# Mutations in a minibinder against a Maf-like protein

The target is a Maf-like protein from the Parcubacteria group.

Target sequence: MNNSTKTKNMKIGIISSMQNTEKMVEIRDQLNRIGHEAFITEFHYAFIGKSNEEKDNIKKEQRGGEIDTIREFWNLMQGADAVLVLNLDKRGIKNYIGANTLMEIGFAHVLLQKIFFYNPIPDMPYCKEELEAVHPIIINGDLSLIK

Starting binder sequence: MPKTVEELRAELDELLDRFRAIRVPANDATENMSPEQLKEYFELWREMLRVLREYAEAVAEDERRGRRRRQ

In silico complex, binder last:
């Protein structure tokens, strides 16, 4: 018998700012240990272990190239059960959600996926009501609530 | 007339380009957008959700047709 807590395997996409790439990998590994199939986009792997200057240069190259991170994420989400939004603090803004992450939340909503937020909904202008409308499940850092 | 997968994909591509026109100057940061830009962003977000729903339905219908033809 698998362990008593592994009966709910889910395919879970983790979405967050590129500044959080190292944390995203950590959370992916934790979810996999629980028995889920967690993934991040290939673009995030290029950011691991890079300085802020290096990360900025990688972002500039990705914008100027043929890579379309939005379309890649949409394709990866097909068949996923859920997303986990890693809304960590950014420059004094609590529980920050950026423009790209907002779009990816919309994808999950349309695909009828479960939407988990690591932290509460941010109090950002024009964001709160829209985000409340997708009915995210707030886990407050407790990955065992992802089921 | 129902739109084809190809027509909806083209519409989605145009919407994604319009998203990029707001996102890139803001460096993907919502805090760098003005209130007018944020309103436009959420209006575009709602339009994209409608198109994505139609696209997903069209893809699913094409897959059902493809399975029937292979029977």
């Amino acid at each position: 018998m698998n362990n008593s807590t592994k009966t709910k395997n889910m395919k879970i996409g983790i979405i967050s700012s590129m500044q959080n790439t190292e944390k995203m990998v950590e959370i992916r590994d934790q979810l996999n240990r629980i028995g889920h199939e967690a993934f991040i986009t290939e673009f995030h792997y290029a950011f691991i272990g890079k300085s802020n200057e290096e990360k900025d240069n990688i972002k500039k190259e990705q914008r100027g190239g043929e890579i379309d991170t939005i379309r890649e994420f949409w394709n990866l989400m097909q068949g996923a059960d859920a997303v986990l939004v890693l809304n960590l603090d950014k420059r004094g803004i609590k529980n920050y959600i950026g423009a790209n992450t907002l779009m990816e939340i919309g994808f999950a909503h349309v695909l009828l996926q479960k939407i988990f937020f690591y932290n509460p909904i941010p109090d950002m202008p024009y964001c709160k009501e829209e985000l409340e409308a997708v009915h995210p499940i707030i886990i407050n850092g407790d990955l065992s609530l992802i089921k | 007339m129902p739109k084809t997968v190809e027509e909806l994909r083209a519409e989605l591509d145009e919407l994604l380009d319009r998203f990029r026109a707001i996102r890139v100057p803001a460096n993907d940061a919502t805090e760098n957008m003005s209130p007018e830009q944020l309103k436009e962003y959420f209006e575009l977000w709602r339009e994209m959700l409608r198109v994505l729903r139609e696209y997903a339905e069209a893809v699913a219908e094409d897959e059902r047709r493809g399975r029937r033809r292979r029977q």

All structures and binding outcomes described here are computational predictions, not measurements.

Trial 1. Bearing F19I/D28F, the binder is predicted to bind less strongly than the starting design, which remains the parent sequence. In the parent, F19 on the first helix rests against target M103, while loop residue D28 forms a salt bridge with target R63 and a backbone hydrogen bond with target A99. The variant cannot be placed reliably on the target. Loss of the ring at 19 or the charge at 28 could each be responsible.

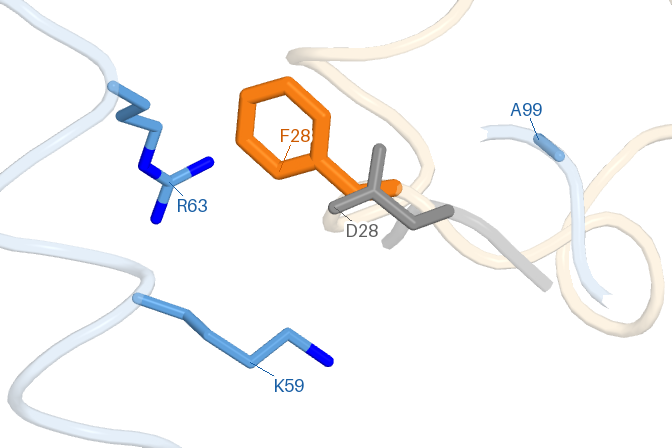
D28F is shown with the old side chain in gray, the new one in orange, and target K59, R63 and A99 in blue. Throughout, dashed lines are the polar contacts of just the one model drawn; a bond that most other predictions lack is treated as absent in the text.

Trial 2. Predicted binding after A29G/E31K is worse than that of the parent sequence, which is kept. Binder A29 only grazes the target, but E31 pairs with target R91, contacts I93 and hydrogen-bonds to Y96. The variant has no dependable pose. Lysine may be repelled by R91, and glycine may make the loop too flexible.

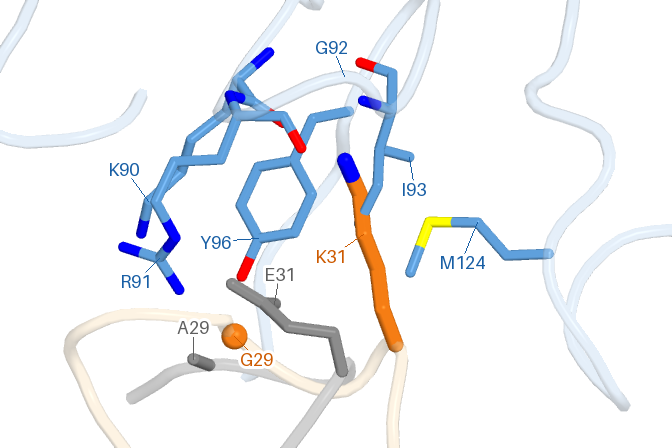
A29G/E31K is overlaid on the parent's pose near target K90, R91, I93 and Y96.

Trial 3. If N27G/F42G is introduced, binding is expected to stay about the same, so the parent stands. Binder position 27 loses its hydrogen bond to target R63. Position 42, on the second helix, gives up packing against target L102, Y126, C127 and E130 for a faint contact with Y126. Binder F19, D28 and E31 also lose contacts, while T30 reaches target Y126. The contacts do not explain why these losses cost so little.

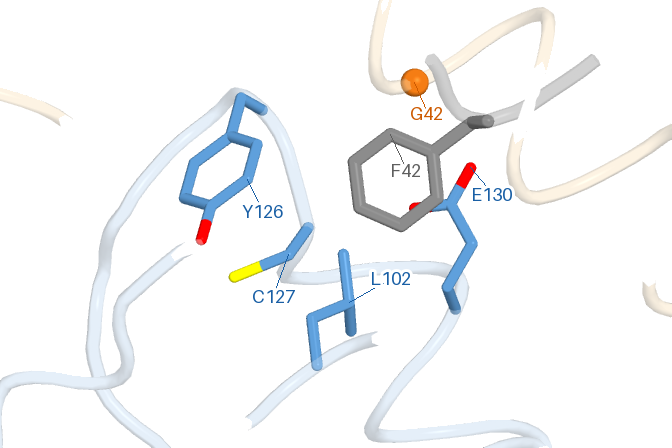
F42G is shown with target L102, Y126, C127 and E130.

Trial 4. Modeling suggests that R23K/E31D loosens binding relative to the parent sequence, and the pair is dropped. In the parent, R23 lies against target I70 and hydrogen-bonds to N100, while E31 engages target R91 and Y96. The variant's placement is uncertain. Both mutations preserve charge, so side-chain reach or hydrogen-bond geometry may matter at one or both sites.

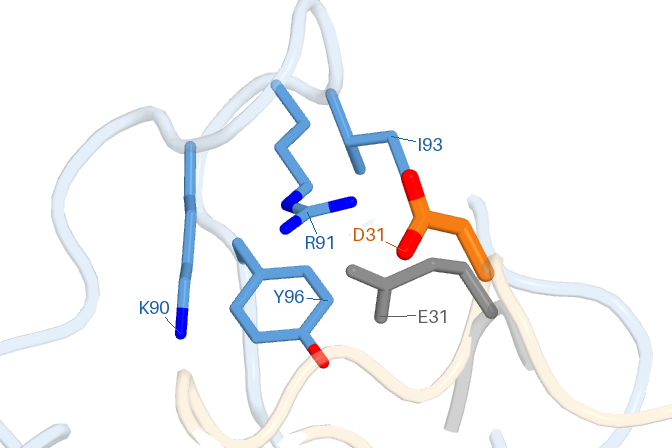
E31D appears beside target K90, R91, I93 and Y96.

Trial 5. With Y41F/W45H, the binder's predicted binding strength is essentially unchanged, and the parent is retained. Binder F41 lacks the hydroxyl that bonds to the backbone of target A99, but still contacts A99 and L102 and adds Y126. Binder H45 stays against target L102, without tryptophan's hydrogen bond to that backbone or its contact with G106. Both hydrogen bonds appear dispensable here, although new packing elsewhere may compensate.

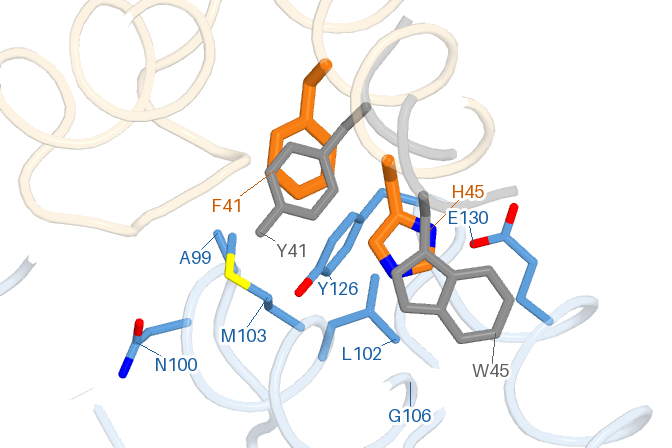
Y41F/W45H is drawn with target A99, L102, G106 and Y126.

Trial 6. Computed binding after F19H/F42G falls below that of the parent sequence, and neither mutation is kept. The parent's F19 contacts target M103, and its F42 covers the patch around target L102 and Y126. No reliable complex emerges for the variant. Since F42G is tolerated in trial 3, the likelier cause is the more polar histidine facing a hydrophobic methionine, though F19H is not tested alone.

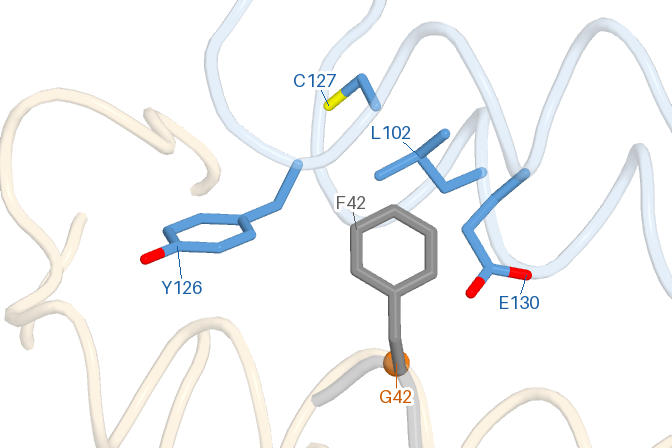
F42G is overlaid on the parent's pose beside target L102, Y126, C127 and E130.

Trial 7. If the binder receives A29T/R53E, binding is predicted to weaken, so the parent stays. Binder A29 only brushes target K90 and Y96, as R53 does target V110, and the variant's pose is unresolved. Such marginal contacts do not account for the result. A branched residue in the loop or a charge reversal on the helix might disturb the binder's own conformation.

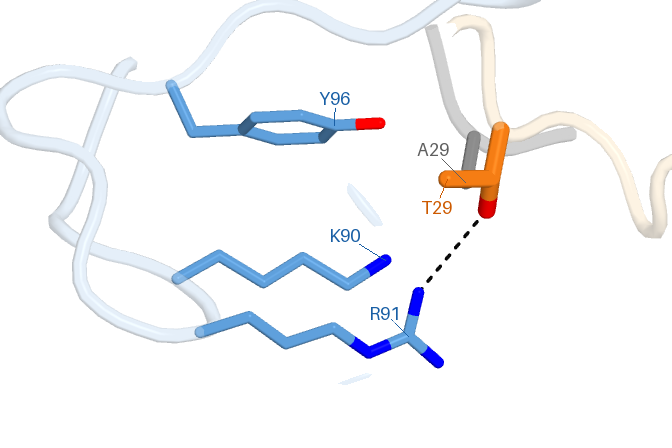
A29T is shown near target K90, R91 and Y96.

Trial 8. The modeled complex suggests that L16K/R20F makes little difference to binding, and the parent is unchanged. Binder K16 keeps leucine's contact with target I70, plausibly through its aliphatic stem, but loses the one with R71. Position 20 stays peripheral, skimming target T69 instead of R63. Elsewhere, binder N27 and A56 gain contacts with target K59 and W74, respectively, and F19 leaves target M103. These gains and losses may cancel.

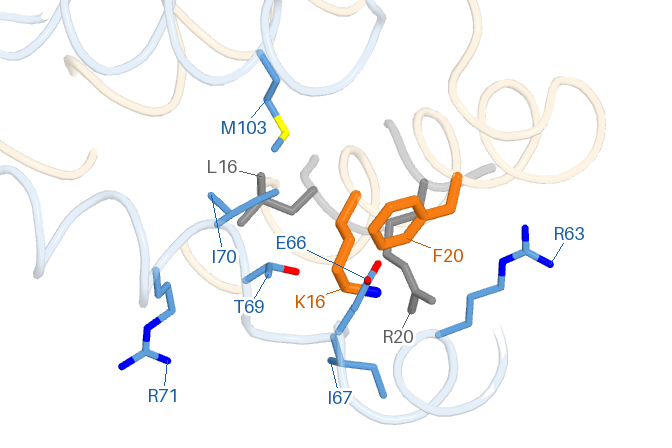
L16K/R20F appears with target R63, T69, I70 and R71.

Trial 9. Bearing T30F/W45Y, the binder is predicted to bind far more strongly, and this variant becomes the parent sequence. Binder T30 hydrogen-bonds with target Y96 and I97 and contacts G98, A99 and M124. F30 gives up those bonds and M124, keeps G98 and A99, and extends to L102, Y126 and C127. Binder Y45 loses the hydrogen bond to the backbone of target L102 but packs against L102, G106 and now E130. Covering a largely hydrophobic patch with a ring may outweigh the lost polar bonds, and tyrosine may suit the patch's acidic edge. The gain belongs to the pair, since neither mutation is isolated.

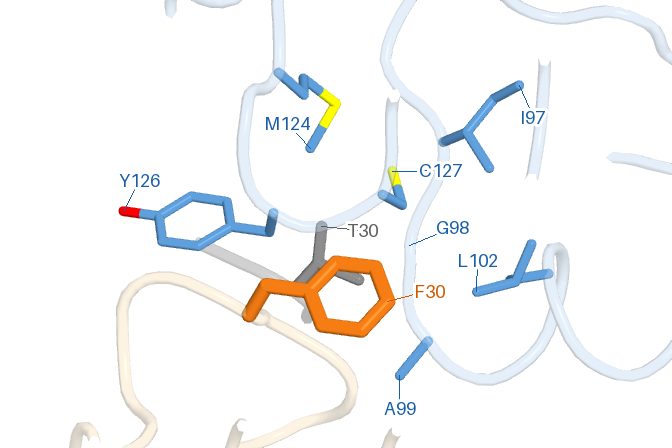
T30F is shown among target G98, A99, L102, Y126 and C127.

Trial 10. Predicted binding after R9P/L49Q is on par with that of the new parent sequence, which is retained. Binder R9 sits near the like-charged target R71, whereas P9 makes no consistent contact. Binder Q49 keeps leucine's contact with target V110 but loses G106. Relief of repulsion could offset the reduced packing and proline's usual cost in a helix, or both sites may simply be tolerant.

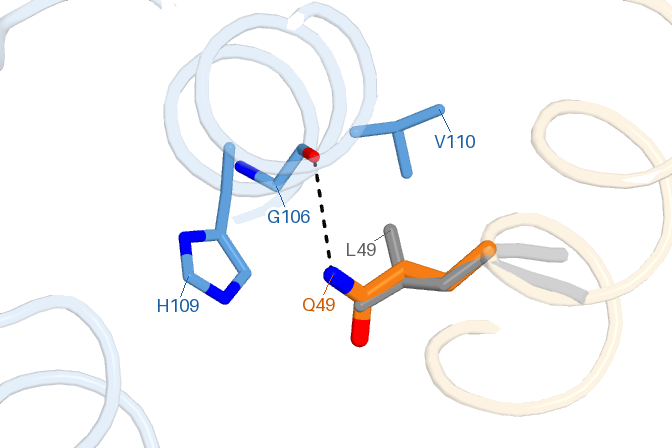
L49Q is drawn beside target G106, H109 and V110.

Trial 11. If L16Y/F42L is introduced, modeled binding stays about the same, and the pair is not adopted. Binder Y16 meets target I70 just as leucine does. Binder L42 retains target E130 but no longer reaches L102, Y126 or C127. Together with trial 3, this suggests that F42 contributes less than its broad contact surface implies.

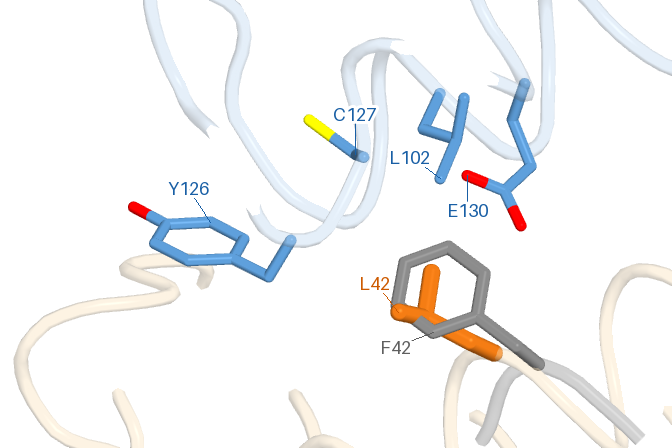
F42L is shown facing target L102, Y126, C127 and E130.

Trial 12. The modeled complex suggests that R9V/Y45F loosens binding, so the parent sequence stands. Binder V9 removes the like charge near target R71 and makes only glancing contact with it. Binder F45 keeps target L102 and G106 and adds M103, but loses E130. Because removing R9 is tolerated in trial 10, the missing tyrosine hydroxyl near E130 is the more plausible cause, although an effect of valine cannot be excluded.

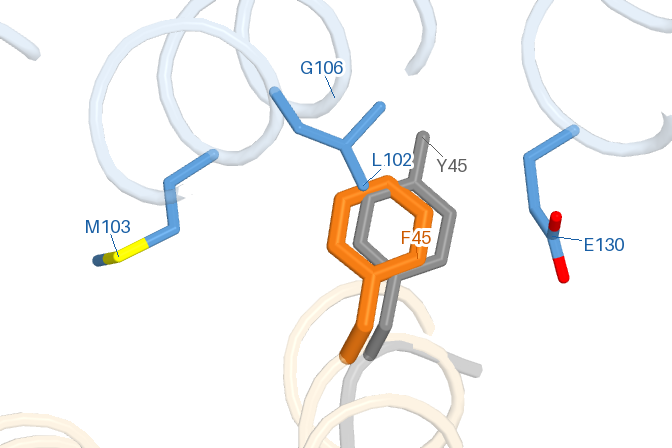
Y45F appears with target L102, M103, G106 and E130.

Trial 13. Carrying L38S/F42K, the binder is expected to bind about as strongly as the parent, which is kept. Binder S38 loses most of leucine's contact with target Y126, and K42 retains only target E130 from the phenylalanine's patch. Binder N27 gains hydrogen bonds with target D56 and K59. These may compensate, or binder F30 may already cover Y126 adequately.

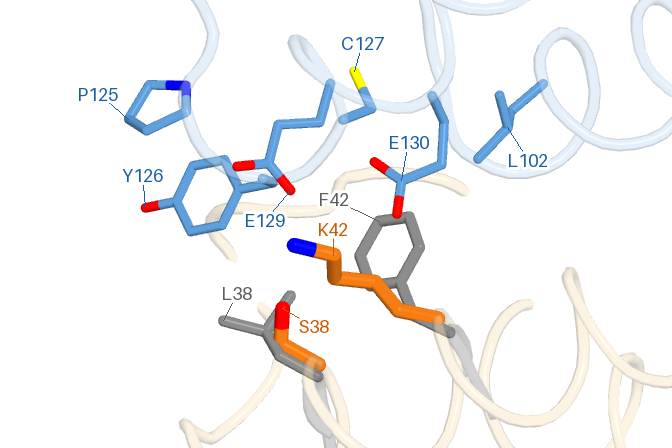
L38S/F42K is drawn near target L102, Y126, C127 and E130.

Trial 14. Predicted binding after N27W/L38W is far worse than that of the parent sequence, and both mutations are discarded. Binder W27 trades the hydrogen bond to target R63 for packing against K59 and a backbone hydrogen bond to R91. Binder W38 contacts target Y126, as leucine does. The contacts do not explain so large a drop. Both positions accept smaller residues in trials 3 and 13, so excess bulk at either is a possible cause.

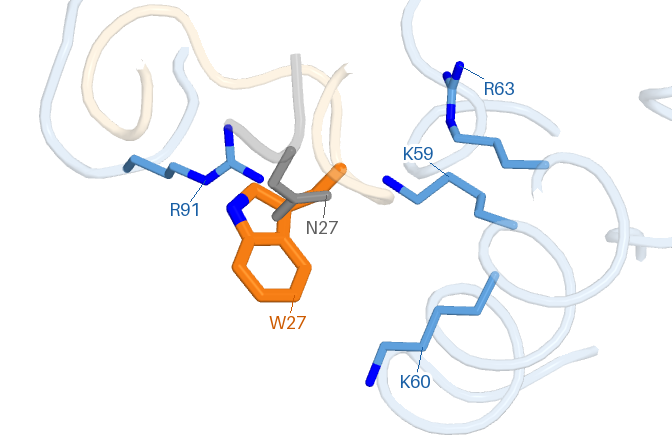
N27W is shown with target K59, K60, R63 and R91.

Trial 15. If F19Y/L52A is introduced, binding is predicted to improve, and the variant becomes the parent sequence. Binder Y19 preserves the ring's contact with target M103, adds I70, and hydrogen-bonds to the backbones of A99 and N100 and the N100 side chain. Binder A52 keeps target W74 and F107 but loses V110. Along the first helix, L12 now meets target W74, and D13 and D17 gain polar contacts with target R71. The added hydroxyl plausibly anchors the ring, while alanine may let the helices settle differently; their contributions are not separated.

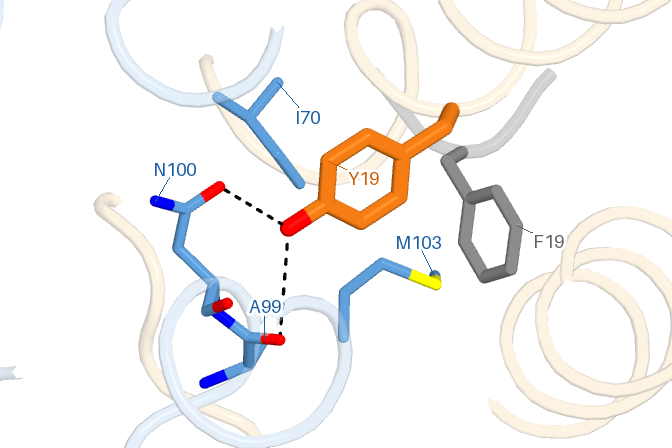
F19Y appears beside target I70, A99, N100 and M103.

Trial 16. The modeled complex suggests that R23V/Y55L tightens binding relative to the parent sequence, and both mutations are carried forward. Binder position 23 shifts its contact from target N100 to A99, while L55 preserves tyrosine's contact with target W74. Binder D28 gains packing against target G98 and a hydrogen bond to N100, although Y19, Y41 and M48 lose some packing. The smaller valine may give D28 room to approach N100, but Y55L could also contribute.

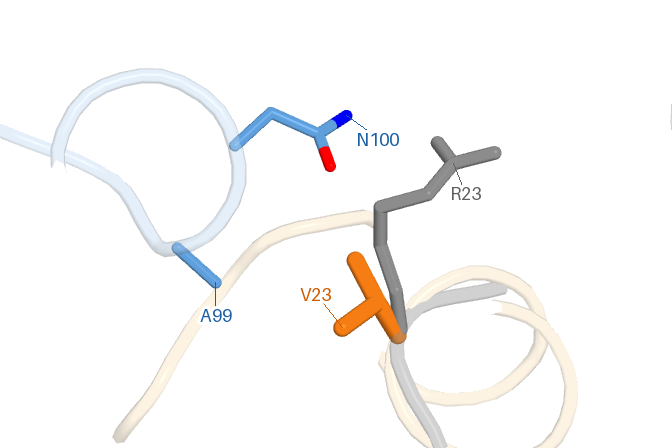
R23V is shown with target A99 and N100.

The best design overall carries F19Y/R23V/T30F/W45Y/L52A/Y55L. Its interface is modeled with confidence, and its predicted binding is far better than that of the starting design.

Final binder sequence: MPKTVEELRAELDELLDRYRAIVVPANDAFENMSPEQLKEYFELYREMLRVARELAEAVAEDERRGRRRRQ

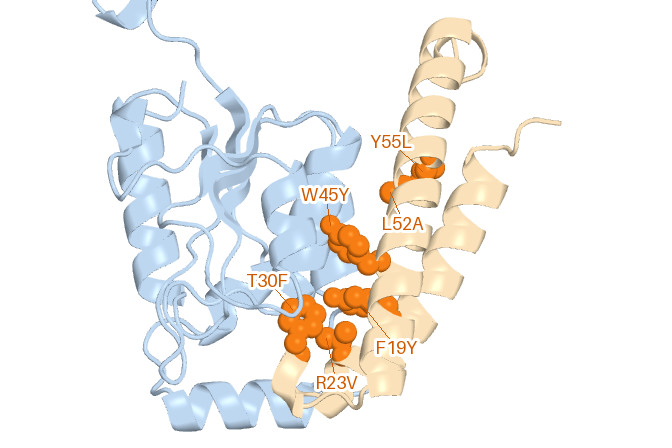
The final complex shows the target in pale blue and the binder in pale orange, with side chains that differ from the start as orange spheres.

The predictions favor a binder that surrounds the target's G98 to M103 segment with aromatic rings and well-placed polar groups. The preferred set is tyrosine at binder position 19, bonding to target A99 and N100; phenylalanine at 30, covering target L102, Y126 and C127; and tyrosine at 45, reaching target E130. Aspartate at 28 adds hydrogen bonds to target A99 and N100, alongside a compact valine at 23. Alanine at 52 and leucine at 55 suit the hydrophobic surface around target W74. Each of these preferences is inferred from paired mutations.

Binder positions 16 and 42 accept varied side chains despite lying in the interface. The predictions disfavor variants with isoleucine or histidine at 19, phenylalanine at 28 or 45, or the tested replacements of A29 and E31. They weigh most heavily against placing tryptophans at both 27 and 38.